Engineer: The target is an anti-sigma regulatory factor from Mycobacteriaceae: MSEHAIDVMTGPDTLAVIQETLESAWAEEEVSEHTKMCIELAVSEIGTNIIAYSGDGRPVRLRMVVDVRPESVAVSFTDDGHPAEVDLARITMADEAAESGRGLALAHRVLDELSYWRDQKGNHWTLTRRRSE

The starting antibody Fv, with heavy (H:) and light (L:) chains each numbered sequentially, is: VH: DVQLQESGPSLVKPSQTLSLTCSVTGDSSYLPLWSWIRKFPGNRLEYMGYVDLDDDPYYNPSLKSRISITRDTSKNQYYLDLNSVTTEDTATYYCANLDSGYWGQGTLVTVSA VL: DIVLTQSPATLSVTPGNSVSLSCRASQSVYSNLHWYQQKSHESPRLLIKFALIRESGIPSRFSGSGSGTDFTLSINSVETEDFGMYFCQQQYDAPATFGGGTKLEIK

In silico complex, binder last:
């Protein structure tokens, strides 16, 4: 579990570090290409949201854990930024910035479980997909 | 699949400690957030708190001085202790996993002299 | 705490008709609002996540709308199995909270 994890302050290289951590998990576990693609897509959407918005332009402390199990893959994020300001209703607005919330809808579509909550330690995200074969 | 079941007393006297157990079956070792939620007469739901894989609990501030949530991974069980109960703690108690949406069937606990 | 206020408290409907259930938050939760159904003697069942996204296995007659502070759960052509309690829930900021519920009953 903890051997496929990061704990960093966010910055320009953080998405690359996230992807490298996923690749390390894939190198140690046999995961189908379809499952990898779904997890990587969802992780990119949620990770981008945290890096770009959680600190209002300032770095936040980001922890990510990748857990590959026989029946599923789970990724968790924790960050100490502001509450997530995802507004899916703006997807239907006809202005040039109608992409807010599309990443969350996409992540939800490719995952079996996507959860968000906030407590005293900050924001928490959990992304889970069952492994097909 | 993961299944949850609450167990414990159905009747507790005022001033005592209410102790409940959540027994979990299925592959659940990767799931971090084991929560307790209660439903009062009149259908009001209250989120009580959770314990995660790091043994860091979160407690609803309304209960913080009275509540304890712990786990025993060797038994795949999670526990709720609520101290100094009153009749206002009469409710149906659920264990649930917030991440996966798994809920137990609930257990009614009545606090009565 | 973020207070979720549901209305009406009880909604009587003839099967086949459509209904809308309201949830209002005391502050913006953006799209971080979820809808549950609870039938008598059953555990809550998640219907809608993030205000808009229907969970797998939930019939298409259920839909969610709204963001910010005002949210609606709509049920087109209510069926007899739909009667029960409906709750909105947020975990946008701690502690997680639930609305007071709307009882959907046969008219």
């Amino acid at each position: 579990m903890s051997e496929h994890a990061i704990d960093v302050m966010t910055g320009p290289d953080t998405l690359a570090v996230i992807q490298e951590t996923l690749e390390s998990a894939w190198a140690e576990e046999e995961v189908s290409e379809h499952t990898k693609m779904c997890i990587e897509l969802a992780v990119s959407e949620i990770g981008t949201n945290i890096i770009a918005y959680s600190g209002d332009g300032r770095p936040v402390r980001l922890r990510m854990v990748v857990d590959v199990r026989p029946e599923s893959v789970a990724v968790s994020f924790t960050d100490d930024g502001h509450p997530a300001e995802v507004d899916l209703a703006r997807i239907t607005m006809a202005d040039e910035a109608a992409e807010s919330g599309r990443g969350l809808a996409l992540a939800h579509r490719v995952l079996d479980e996507l959860s968000y909550w906030r407590d005293q330690k900050g924001n928490h995200w959990t992304l889970t997909r069952r492994r097909s074969e | 699949d993961v299944q949850l079941q609450e167990s414990g007393p159905s009747l507790v006297k005022p001033s005592q400690t209410l102790s409940l157990t959540c027994s979990v079956t299925g592959d659940s070792s990767y799931l971090p957030l084991w929560s307790w939620i209660r439903k009062f007469p009149g259908n009001r739901l209250e989120y009580m708190g959770y314990v995660d894989l790091d043994d860091d609990p979160y407690y609803n501030p309304s209960l913080k001085s009275r509540i304890s949530i712990t786990r025993d991974t060797s038994k795949n069980q999670y526990y709720l202790d609520l101290n100094s109960v009153t009749t206002e703690d009469t409710a149906t108690y659920y264990c649930a996993n917030l991440d996966s949406g798994y809920w137990g069937q609930g257990t009614l606990v009545t606090v009565s002299a | 705490d973020i207070v979720l206020t549901q209305s009406p408290a009880t909604l009587s409907v003839t099967p086949g008709n459509s209904v809308s259930l309201s949830c209002r938050a005391s502050q913006s939760v953006y799209s971080n609002l979820h809808w549950y159904q609870q039938k008598s003697h059953e555990s809550p069942r998640l219907l809608i996540k993030f205000a808009l996204i229907r969970e797998s296995g939930i019939p298409s007659r259920f839909s969610g709308s709204g963001s910010g502070t005002d949210f609606t759960l709509s049920i087109n052509s209510v069926e007899t199995e739909d009667f029960g309690m409906y709750f909105c829930q947020q975990q946008y900021d701690a502690p997680a909270t639930f609305g007071g519920g709307t009882k959907l009953e046969i008219k």

Analyst: Every structure and outcome here is a computed prediction, not a laboratory measurement.

Engineer: Summarise the binding consequence of H:Asp52Ser with H:Ser100Gly.

Analyst: Greatly reduced binding is predicted. In the starting design, H:Asp52 forms a salt bridge with target Lys121, and H:Ser100 grazes target Glu113. The variant cannot be placed reliably, so its contacts offer no explanation. The starting design remains the incumbent.

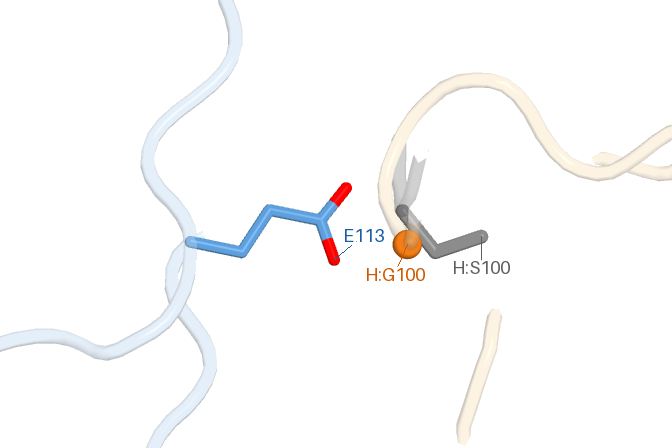
H:Ser100Gly beside target Glu113, with the old side chain gray, the new orange and target residues blue. Only one of the repeated predictions is pictured each time, with dashes for its possible hydrogen bonds; the description keeps to bonds found in a majority of the models.

Engineer: What are H:Ser100His and L:Asp93Glu likely to do to binding?

Analyst: Likely diminish it sharply. Histidine adds bulk near target Glu113, while glutamate lengthens the side chain that pairs with target Arg118. Either might fit poorly, but there is no dependable pose to judge from.

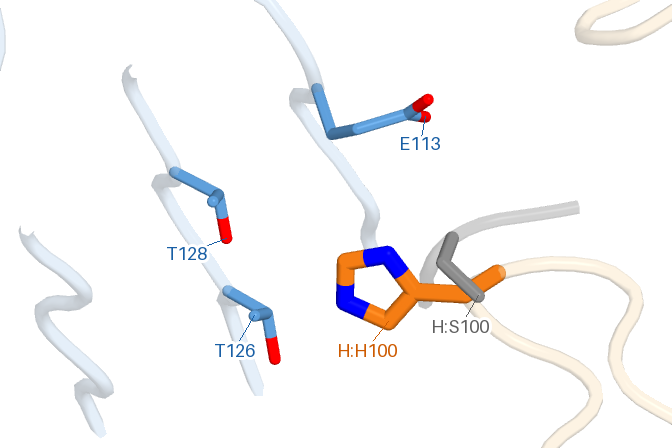
H:Ser100His with target Glu113, Thr126 and Thr128.

Engineer: Is the variant with H:Asp99Leu, L:Tyr30Lys and L:Ala94Gln an upgrade or a downgrade?

Analyst: A large predicted downgrade. The original residues rest against target Trp117, Glu85 and Asp119, respectively. Where their replacements sit is uncertain, and no single mutation can be blamed.

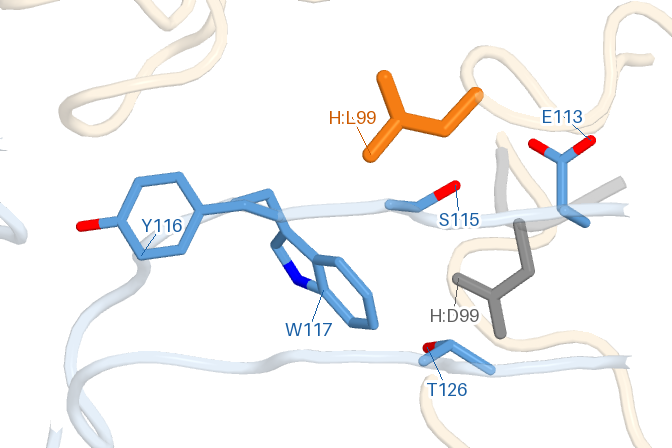
H:Asp99Leu, laid onto the incumbent's pose, with target Ser115, Tyr116 and Trp117.

Engineer: Would H:Tyr50Gln with L:Tyr30Pro help or hurt the interaction?

Analyst: Hurt, by prediction. H:Tyr50 lies against target Asp119 and hydrogen-bonds to it, while L:Tyr30 leans on target Glu85. Removing these rings may cost packing, though the variant's placement is too doubtful to tell.

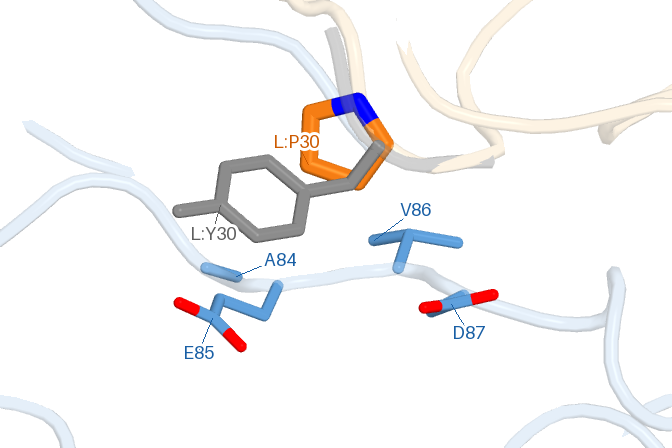
L:Tyr30Pro with target Ala84, Glu85, Val86 and Asp87.

Engineer: Summarise the binding consequence of L:Ala94Met.

Analyst: Enhanced binding is predicted, and this becomes the incumbent. In the third light-chain loop, methionine keeps alanine's backbone hydrogen bond with target Arg118 and contact with Asp119, while adding packing against target Trp117 and Arg118. Its flexible, nonpolar side chain probably covers surface that alanine cannot reach. H:Tyr50 also gains a hydrogen bond to target Trp117.

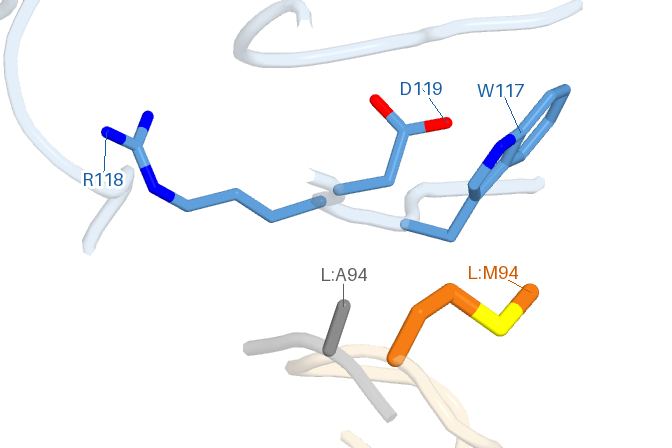
L:Ala94Met with target Trp117, Arg118 and Asp119.

Engineer: What are L:Glu55Met and L:Gln91Asn likely to do to binding?

Analyst: Likely diminish it. Methionine removes a negative charge near target Glu113 but finds no lasting contact. The shorter asparagine only brushes target Trp117, where glutamine packs, and L:Ser31 loses its backbone hydrogen bond with target Val86. Such losses may outweigh any relief from repulsion.

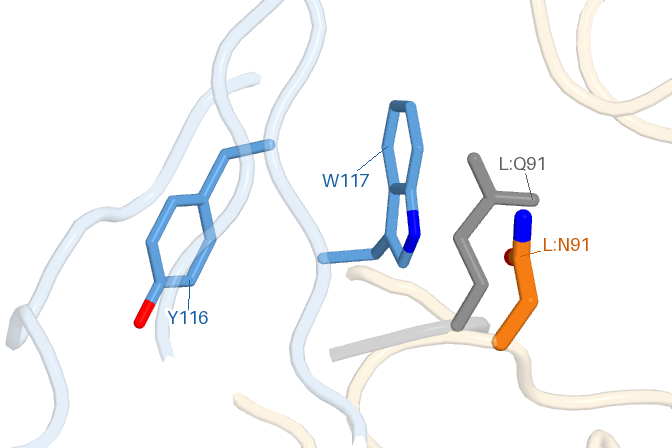
L:Gln91Asn with target Tyr116 and Trp117.

Engineer: Is L:Asn32Thr with L:Tyr92Arg an upgrade or a downgrade?

Analyst: A predicted downgrade. Threonine gives up asparagine's faint contact with target Val86 and Tyr116. Arginine keeps tyrosine's contacts and adds a hydrogen bond to the backbone of target Val86. However, the antibody shifts, losing hydrogen bonds from H:Ser29 to target Arg69 and from H:Asp99 to target Thr126, which may offset its gains.

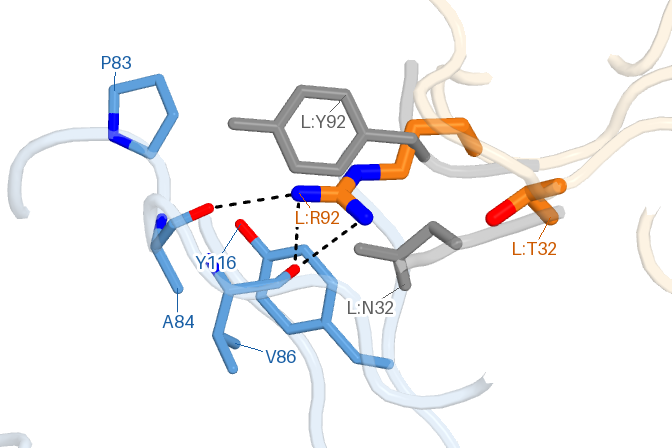
L:Tyr92Arg and L:Asn32Thr with target Pro83, Ala84, Val86 and Tyr116.

Engineer: Would L:Asn32Trp help or hurt?

Analyst: It is expected to hurt. The large ring replaces a glancing contact with packing against target Tyr116 and Trp125. Accommodating it may disturb other residues: L:Phe50 leaves target Val86, and hydrogen bonds from L:Lys49 to target Ser115 and H:Asp99 to target Thr126 disappear.

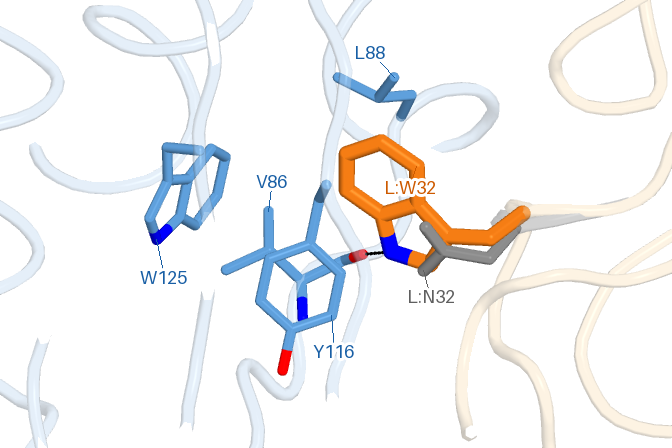
L:Asn32Trp with target Val86, Leu88, Tyr116 and Trp125.

Engineer: Summarise the binding consequence of H:Leu98Gln with L:Met94Val.

Analyst: Much weaker predicted binding, with no trustworthy pose. Short, branched valine may be unable to match methionine's reach across target Trp117, Arg118 and Asp119. H:Leu98 has no persistent target contact, but its replacement could also contribute.

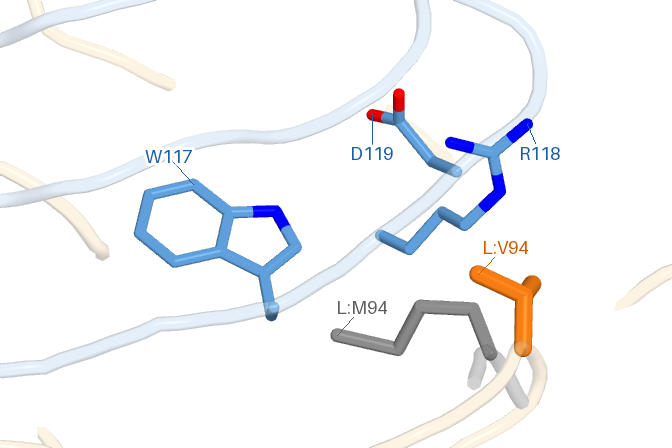
L:Met94Val with target Trp117, Arg118 and Asp119.

Engineer: What are H:Pro32Val, H:Leu53Phe and H:Asp99Gln likely to do to binding?

Analyst: Likely enhance it, and all three join L:Met94 in the incumbent. In the second heavy-chain loop, phenylalanine reaches target strand residues Arg63, Val65 and Ser76, where leucine makes no stable contact. A broad ring plausibly suits that sheet surface. Glutamine trades aspartate's hydrogen bonds to target Ser115 and Thr126 for one to the backbone of target Tyr116. Valine only skims target Thr126 and Thr128, whereas proline packs against target Trp117 and Thr126. The credit belongs to the combination.

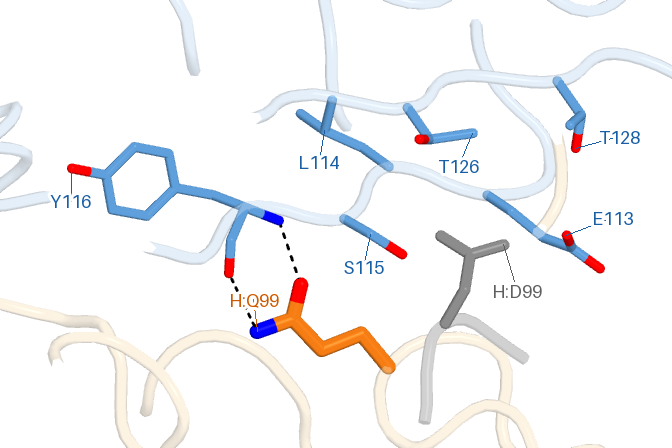
H:Asp99Gln with target Glu113, Ser115, Tyr116 and Thr126.

Engineer: Is the variant with L:Leu52Ser, L:Gln91Asn and L:Asp93Glu an upgrade or a downgrade?

Analyst: A downgrade, as modelled. Serine loses most of leucine's nonpolar contact with target helix residues Leu88 and Ala89, and asparagine loosens the contact with target Trp117. Glutamate, like aspartate here, hardly reaches target Arg118. The lost packing may matter more than the polar contacts gained elsewhere.

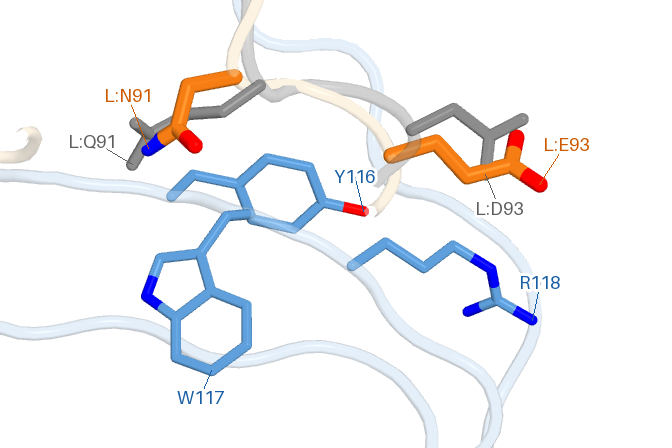
L:Gln91Asn and L:Asp93Glu with target Tyr116, Trp117 and Arg118.

Engineer: Would H:Ser28Thr help or hurt?

Analyst: Neither, really, in the prediction, so the incumbent stays. Serine's marginal contact with target Arg69 becomes a hydrogen bond from threonine's backbone, and the extra methyl group seems to add little.

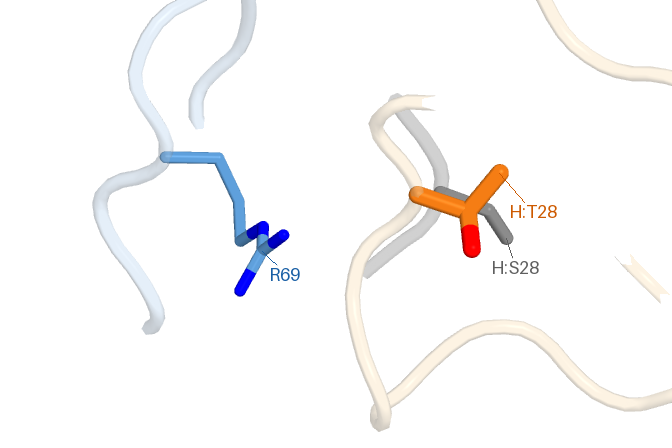
H:Ser28Thr with target Arg69.

Engineer: Summarise the binding consequence of L:Met94Tyr.

Analyst: Greatly reduced binding is expected. Tyrosine keeps the backbone bond with target Arg118 and contact with Asp119, but loses methionine's packing against target Trp117 and Arg118. The antibody moves, and H:Leu31 comes away from target Val65, Asp67 and Ala74. The rigid ring probably fits poorly where methionine can bend.

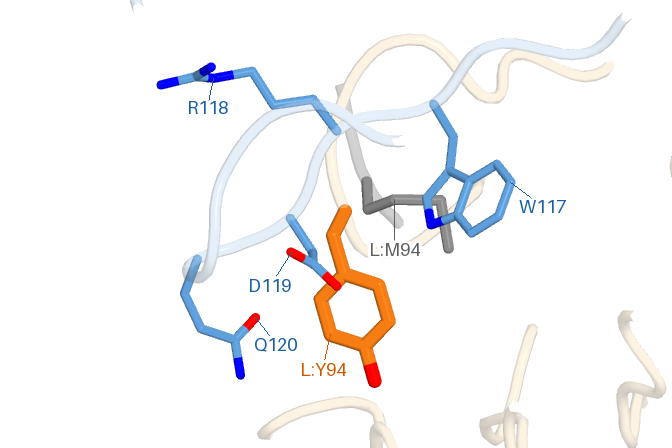
L:Met94Tyr with target Trp117, Arg118, Asp119 and Gln120.

Engineer: What are H:Asp52Leu and L:Gln91Gly likely to do to binding?

Analyst: Likely enhance it, and both are kept. H:Asp52 has no consistent partner in the incumbent, whereas leucine rests against target Thr126. Glycine gives up glutamine's packing against target Trp117, only brushing it and Tyr116. The antibody repositions, with H:Asp27 switching its salt bridge from target Arg69 to Arg130 and escaping the like charge of target Glu71. Leucine's packing and the room left by glycine may together favor this arrangement, but neither is tested alone.

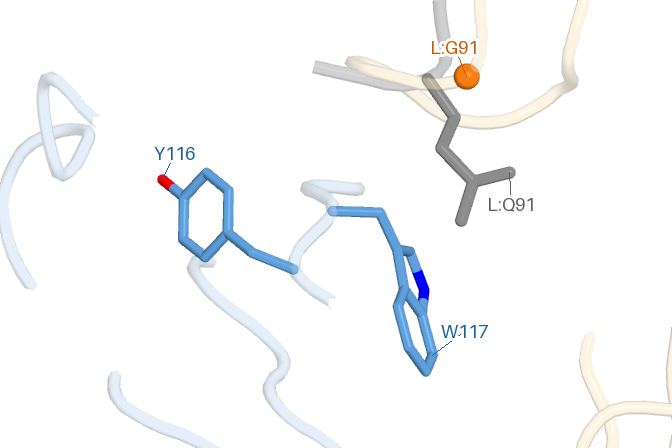
L:Gln91Gly with target Tyr116 and Trp117.

Engineer: Which design is best overall?

Analyst: The one carrying H:Pro32Val, H:Asp52Leu, H:Leu53Phe, H:Asp99Gln, L:Gln91Gly and L:Ala94Met, predicted to bind far better than the start: VH: DVQLQESGPSLVKPSQTLSLTCSVTGDSSYLVLWSWIRKFPGNRLEYMGYVLFDDDPYYNPSLKSRISITRDTSKNQYYLDLNSVTTEDTATYYCANLQSGYWGQGTLVTVSA VL: DIVLTQSPATLSVTPGNSVSLSCRASQSVYSNLHWYQQKSHESPRLLIKFALIRESGIPSRFSGSGSGTDFTLSINSVETEDFGMYFCQQGYDMPATFGGGTKLEIK

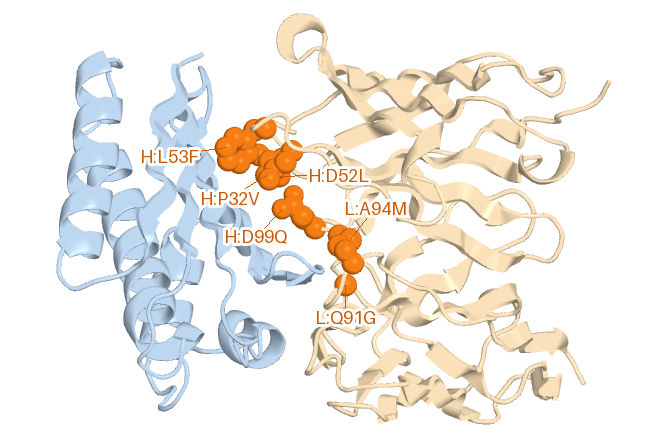
The final complex, with the target pale blue, the binder pale orange and side chains that differ from the start as orange spheres.

Engineer: What does this target want from a binder?

Analyst: The predictions favor a close fit along the target strand bearing Tyr116, Trp117 and Arg118. Flexible, nonpolar L:Met94 has the clearest individual support. It joins H:Leu33 and H:Tyr50 against target Trp117, and both it and L:Tyr92 form backbone hydrogen bonds with target Arg118.

In combination, the predictions also favor aromatic H:Phe53 over target Val65 and Ala74, aliphatic H:Leu52 and H:Val32 at target Thr126, polar H:Gln99 bonding to target Ser115 and Thr126, and tiny L:Gly91. Nonpolar L:Phe50 and L:Ile53 cover the target helix around Ala89, while acidic H:Asp27 meets target Arg130.

They disfavor tyrosine in place of L:Met94 and tryptophan in place of L:Asn32. L:Met94Val and L:Gln91Asn are also suspect, though seen only alongside other mutations. A new contact is best judged by what happens across the whole interface.